A binder for this site on the DUF3870 domain-containing protein of Staphylococcus delphini faces a mixed surface. It has to cover exposed isoleucines while accommodating nearby acidic side chains and loop backbone, which are costly to bury without polar partners. All structures and outcomes here are computed predictions, not laboratory measurements.

Target: MGENNTILVTGFAQLPKGTPLYELHRHIACVLEIDLETAIITDASFNFILSTTNQFLSSLVIGYCLHDGIVELSKTIQTKFISGEQKALIQSINACFDRYQYFLERSRQ

Starting nanobody: QVQLVESGGGLVQAGDSLRLSCAASGLTISKNVMGWFRQAPGREREFVASIGLAGNRHYGTDSVKGRFAISRDNAKNTMYLQMNSLKPEDTAVYYCAALVSRFSSGSSDYWGQGTQVTVSS

Computed backbone of the complex, before any changes:
């Protein structure tokens, strides 16, 4: 699609030792597709073990607007994702947000 | 085949309300980011409102926030835009859209053909 108005950003965060995912990957990975016109997340992928976990997290994140910052998204995750990996997940999303902000700054130059 | 069909537009006076509808076929609105956009003659298309998979809602400008409300009825596979306290500057063609993943689906976004809203003073 030559007129595609989205970008893909990645973010990583180290897991706390002693969580099951730490023994497998050491890091949480978050990949977001972002619509540049609206700053809305149109797709989201995570590297958790079970597909139901990844699907649930994607459904929370898809449709969120990054122009609002990530405070409300973080609150939603804190409320709905009760896990030892919660903080690392939020950090991986913060990394995606930071990379998106860096992209916007470079695009203005 | 995906089809989005807007309805509910018309000619109204300033201060009036309208409810726009977007009936979808070929896609499930609860599984997609759905949004409303508008375009006045000679102006660029403007984002109005969106609703995400979890039901979270976002509005494009402060001027529409508090006056407009996006919602959906999953049983009817229909999205709505309630527009209150309409002003002449709200005059535009209103489009519903489904914002899809281009990396996962390979598809472009889906758009309706639009419904005219005209607000006279």
């Amino acid at each position: 699609m030559g007129e595609n108005n989205t970008i893909l950003v990645t973010g990583f965060a180290q897991l706390p030792k002693g969580t099951p995912l730490y023994e497998l990957h050491r890091h949480i990975a978050c990949v977001l597709e972002i619509d540049l016109e609206t700053a809305i997340i149109t797709d989201a992928s995570f590297n958790f073990i079970l597909s139901t976990t990844n699907q649930f997290l994607s459904s929370l994140v898809i449709g969120y607007c990054l122009h609002d910052g990530i405070v409300e998204l973080s609150k939603t995750i804190q409320t709905k994702f009760i896990s030892g990996e919660q903080k690392a997940l939020i950090q991986s999303i913060n990394a995606c947000f930071d990379r998106y902000q860096y992209f916007l700054e470079r695009s203005r130059q | 085949q995906v089809q989005l069909v807007e309805s509910g537009g018309g000619l109204v006076q300033a201060g009036d309300s309208l409810r726009l509808s977007c009936a979808a076929s070929g896609l499930t609105i609860s599984k997609n980011v759905m949004g409303w956009f508008r375009q006045a003659p000679g102006r660029e298309r403007e984002f109005v409102a969106s609703i995400g998979l979890a039901g979270n809602r976002h509005y494009g400008t402060d001027s529409v926030k508090g006056r407009f409300a996006i919602s959906r009825d999953n049983a009817k596979n229909t999205m709505y835009l309630q527009m209150n306290s309409l002003k002449p500057e709200d005059t535009a063609v209103y489009y519903c859209a489904a914002l899809v993943s281009r990396f996962s689906s390979g598809s472009s976004d889906y758009w309706g053909q639009g419904t005219q809203v005209t607000v006279s003073s």

Numbering is sequential along each chain, not an antibody scheme. Initially, binder V33, F47 and L53 cover a patch that includes target I40 and I62, while CDR3 reaches the strand residues E33 and D43. Each mutant is built on and compared with the working design, the best so far.

## Mutant 1

G52→H + F103→E sharply lowers predicted affinity. Binder G52 in CDR2 grazes target I62 and G63, and F103 in CDR3 rests against target L8 and E33. The mutant cannot be placed reliably. Glutamate beside the target's E33 plausibly brings repulsion, though the histidine may contribute.

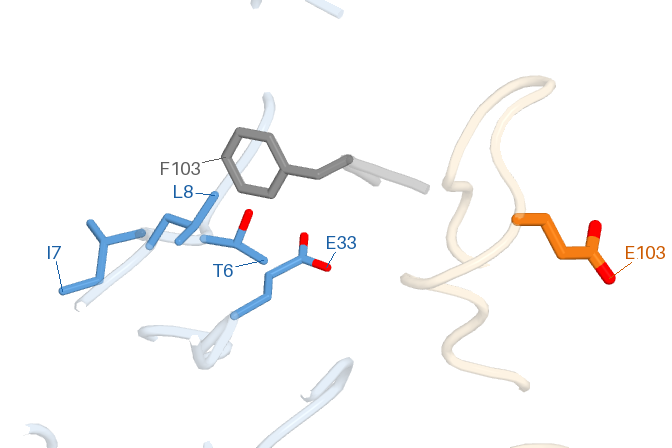
F103→E overlaid on the earlier pose near target L8 and E33, with the old side chain gray, the new one orange and target residues blue. Dashes in these pictures mark polar contacts in a single prediction; the description keeps to bonds found in a majority of the models.

## Mutant 2

The read on V33→E + S50→D is a large predicted loss of affinity. Binder V33 in CDR1 covers target I40, I62 and G63, and S50 in CDR2 skims I40. No dependable pose emerges, perhaps because both carboxylates would face a largely nonpolar patch.

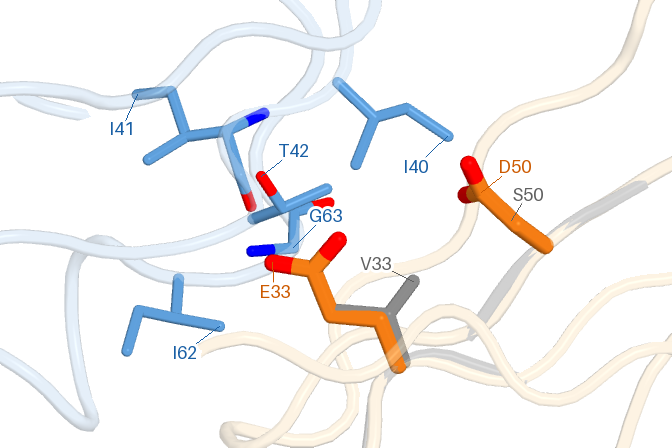
V33→E + S50→D overlaid on the earlier pose near target I40, I62 and G63.

## Mutant 3

All told, V33→Y + V100→S is predicted to bind far more weakly, and its placement is uncertain. Binder V100 in CDR3 has only marginal contact with target T42. Suspicion therefore leans toward tyrosine, which may be too large for valine's place against the target isoleucines.

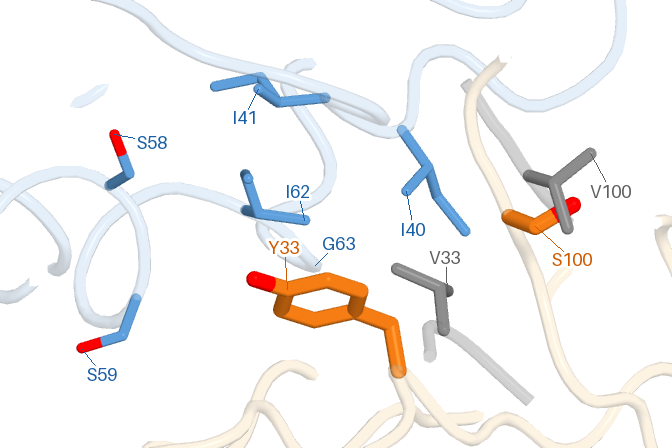
V33→Y + V100→S, with target I40, I62 and G63.

## Mutant 4

With V33→N + R102→S, the modelled grip loosens greatly and the pose is unresolved. Binder R102 in CDR3 originally lies against target N4 and hydrogen-bonds through its backbone to target E33. Charged, bulky and polar replacements for binder V33 have all fared badly, suggesting a need for a compact hydrophobe, although none is tested alone.

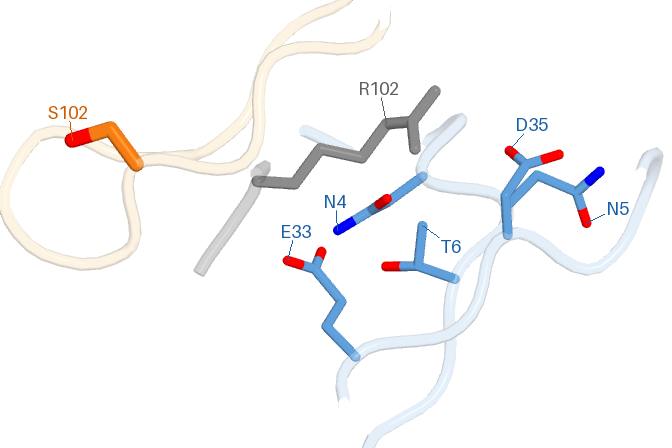
R102→S overlaid on the earlier pose near target N4 and E33.

## Mutant 5

L53→I + N56→G pushes predicted binding downward. In CDR2, L53 contacts target S59 and I62, and N56 hydrogen-bonds to the backbone of G63. Neither replacement holds a lasting contact. The pose moves and binder L99 meets target I40, apparently too little to compensate.

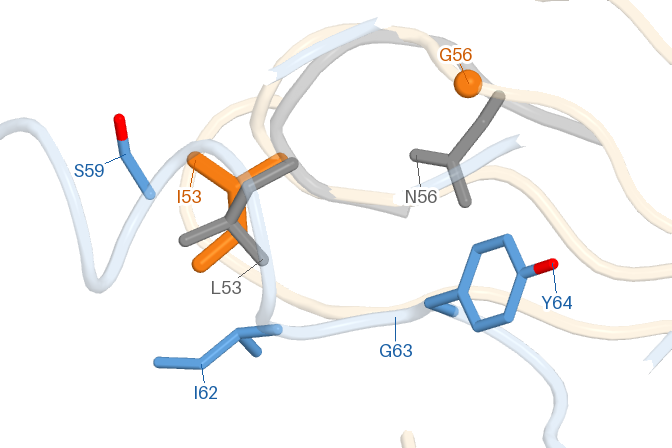
L53→I + N56→G, with target S59, I62 and G63.

## Mutant 6

L53→Y + S108→E cuts predicted affinity steeply, leaving no trustworthy pose. Tyrosine may crowd target S59 and I62, where leucine fits. Binder S108 in CDR3 has no stable contact to lose, but glutamate adds negative charge near an acidic surface.

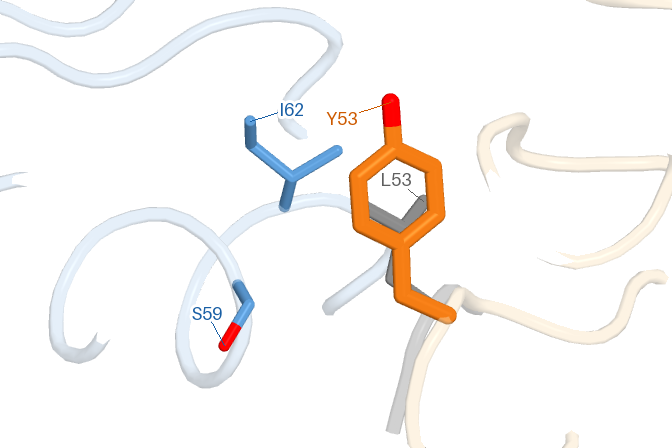
L53→Y overlaid on the earlier pose near target S59 and I62.

## Mutant 7

The prediction for S101→R + F103→I is a loss of affinity. Binder S101 in CDR3 hydrogen-bonds to target E33 and D43, and F103 contacts L8 and E33. The new arrangement is uncertain. Arginine complements those acids in charge, but may not fit where a small hydroxyl does.

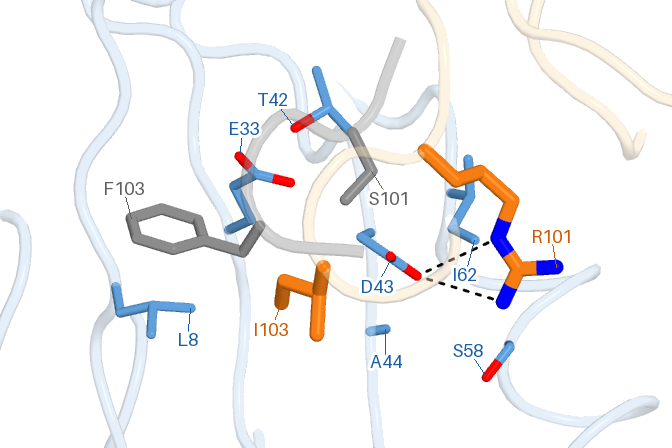
S101→R + F103→I, with target L8, E33 and D43.

## Mutant 8

Overall, L99→F + D109→N is predicted to bind more strongly, and it becomes the working design. Both mutations are in CDR3. Leucine only brushes target T38, I40 and T42, whereas phenylalanine settles against D35, T38 and I40. Binder D109 sits near the like charge of target D35, and asparagine turns that encounter into a hydrogen bond. Better filling and less repulsion probably both help.

The pose also shifts. Framework F37 reaches target I40, F47 trades target T38 for C65, and S50 hydrogen-bonds to the backbone of target G63. Binder V33 leaves target I62, and L53 leaves target S59.

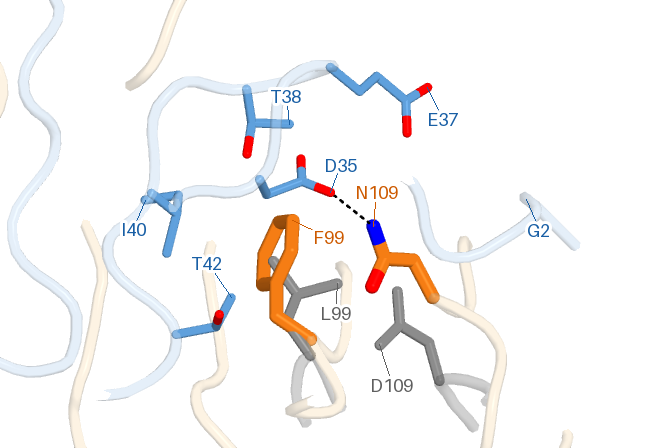
L99→F + D109→N, with target D35, T38 and I40.

## Mutant 9

The predicted grip of G52→Y + F99→Y loosens greatly. Y52 lies against target S59 and I62, while Y99 keeps phenylalanine's contacts, adds T42 and hydrogen-bonds to T38. These gains do not explain the result. The pose moves and framework W111 loses target E37, so the added bulk may displace the binder.

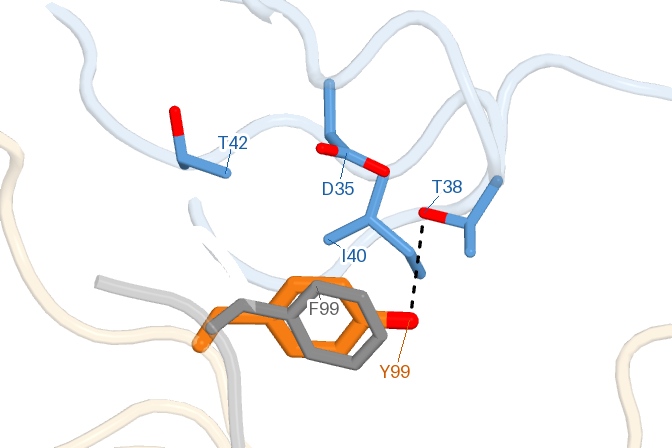
F99→Y, with target D35, T38, I40 and T42.

## Mutant 10

A54→M + V100→I leaves predicted binding about level, so the working design stays. In CDR2, methionine touches target S59 just as alanine does, its extra length finding no new partner. I100 loses valine's backbone hydrogen bond to target N4, at no evident net cost.

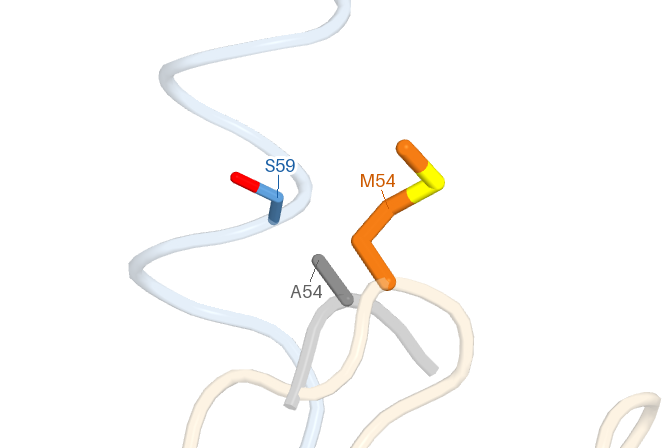
A54→M, with target S59.

## Mutant 11

H58→R + R102→S greatly reduces predicted affinity, and no reliable pose results. Binder H58 in CDR2 hydrogen-bonds to the backbone of target I62 and lies against G63 and Y64, a fit that flexible arginine may not reproduce. Serine could keep R102's backbone bond to target E33, but offers much less surface.

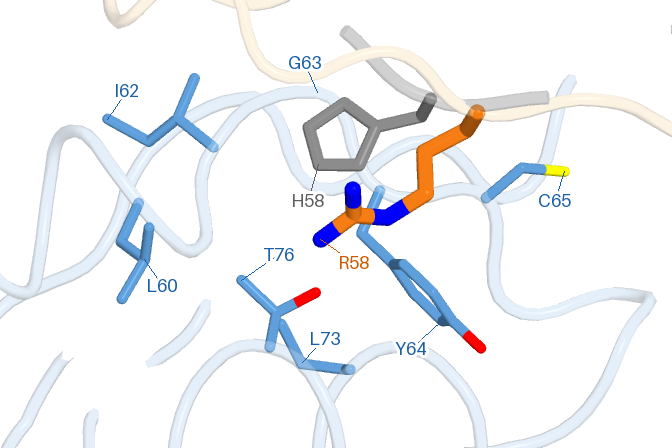
H58→R, with target I62, G63 and Y64.

## Mutant 12

For L53→I + S108→N, the prediction is no real difference, and neither mutation is kept. Binder L53 now only skims target I62, so isoleucine's lack of contact probably costs little. Position 108 swaps contact with target M1 for contact with G2 and a hydrogen bond to its backbone, at a chain end that may be too mobile to matter.

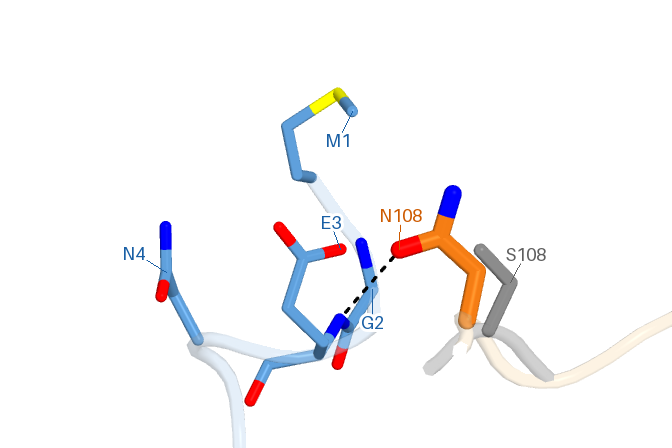
S108→N, with target M1 and G2.

## Mutant 13

Taken together, S50→D + N109→E is predicted to bind much more weakly, with no settled pose. Binder S50 hydrogen-bonds to the backbone of target G63, and N109 to target D35. Both hydrogen-bond donors become carboxylates, and glutamate would restore the repulsion with D35.

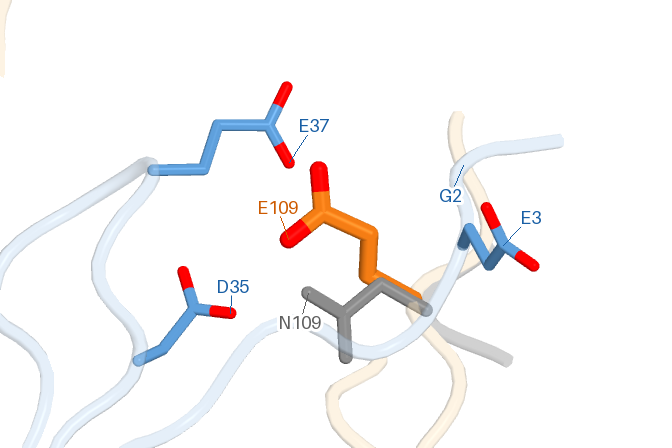
N109→E overlaid on the earlier pose near target D35 and E37.

## Mutant 14

Under H58→K + R102→H, the computed grip slackens drastically and the binder's position is unclear. Lysine lacks the ring that H58 sets against target G63 and Y64, and histidine lacks R102's reach and dependable charge near target E33. As in mutant 11, either loss could be responsible.

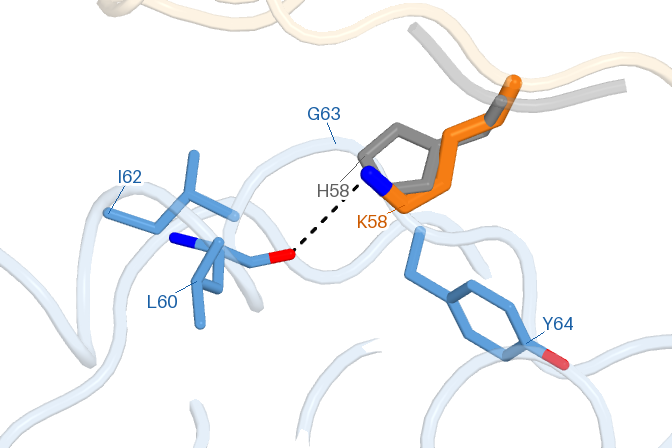
H58→K, with target I62, G63 and Y64.

## Mutant 15

V100→G + F103→I moves predicted binding upward, giving a new working design. Glycine gives up the backbone bond to target N4 and only grazes N4 and T42. F103 by now merely skims target E33 and D43, and isoleucine skims just D43. Neighbouring S101 gains contact with target T42, so smaller side chains may let CDR3 settle better. The presence of I103 here also points toward R101 as the liability in mutant 7, though the backgrounds differ.

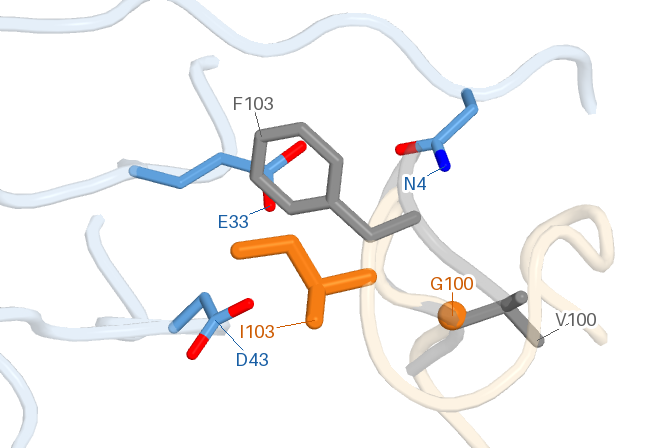
V100→G + F103→I, with target N4, E33 and D43.

## Mutant 16

S50→R + F99→L lowers predicted affinity severely, and the complex cannot be modelled with confidence. Arginine replaces the small hydroxyl bonded to the backbone of target G63, and leucine removes the ring against D35, T38 and I40. The starting binder tolerates L99, so crowding by arginine seems the likelier cause.

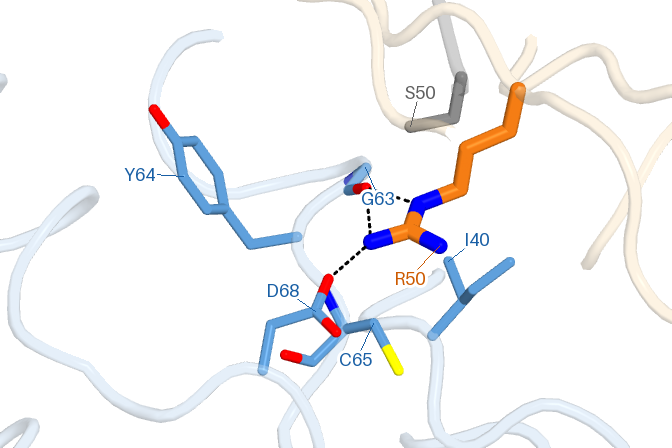
S50→R, with target I40, G63 and Y64.

## Mutant 17

The read on F99→I + G100→S is a predicted gain in affinity, and both mutations are kept. Isoleucine retains target D35 and I40 but releases T38, and serine just brushes T42. Elsewhere in CDR3, R102 gains target T6, I103 forms a backbone hydrogen bond to target E33, and N109 bonds to target E37. The bonds from S101 to target D43 and from S107's backbone to target N4 disappear. The benefit plausibly comes from the loop reseating as a whole.

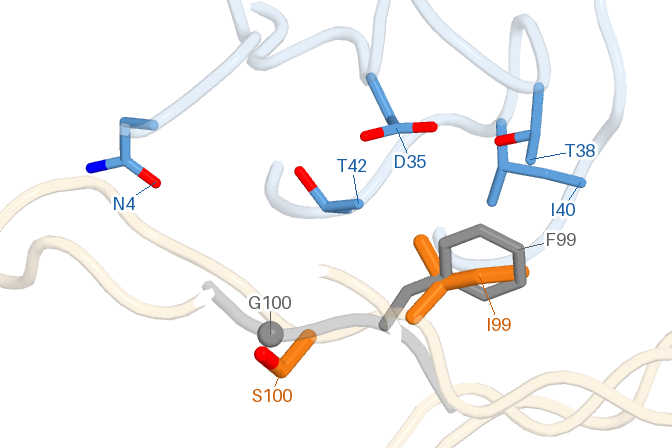
F99→I + G100→S, with target D35, T38, I40 and T42.

## What the target wants

Mutant 17 is the best design overall, with a confidently modelled interface and far stronger predicted binding than the start. Its net mutations are L99→I + V100→S + F103→I + D109→N.

Final nanobody: QVQLVESGGGLVQAGDSLRLSCAASGLTISKNVMGWFRQAPGREREFVASIGLAGNRHYGTDSVKGRFAISRDNAKNTMYLQMNSLKPEDTAVYYCAAISSRISSGSSNYWGQGTQVTVSS

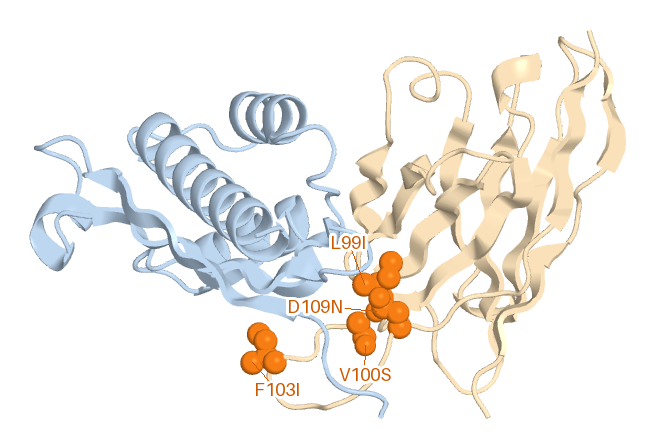
The final complex, with the target pale blue, the binder pale orange and side chains that differ from the start as orange spheres.

Because mutations come in pairs, individual preferences are inferences. Around target I40 and the I62–C65 loop, the predictions favor compact binder V33, aromatic F47 and a hydrophobe at 99, where either phenylalanine or isoleucine serves. They also favor keeping S50 and H58, which bond to that loop's backbone.

Toward target E33, D35 and E37, they favor well-placed hydrogen-bond donors: small S101, neutral N109 and R102, which ends in a salt bridge with D35. Backbone bonds from binder 102 and 103 hold target E33, and a small residue at 100 suits this arrangement. The framework completes the interface, with F37 and W111 against target T38 and K65 paired with target E72.

The predictions disfavor acids at binder 33, 50, 103 and 109, and bulky additions at 33, 50, 52 and 53. Even on this acidic target, mutants that introduce long positive side chains at 50, 58 or 101 fare poorly, suggesting that charge helps only where the side chain fits.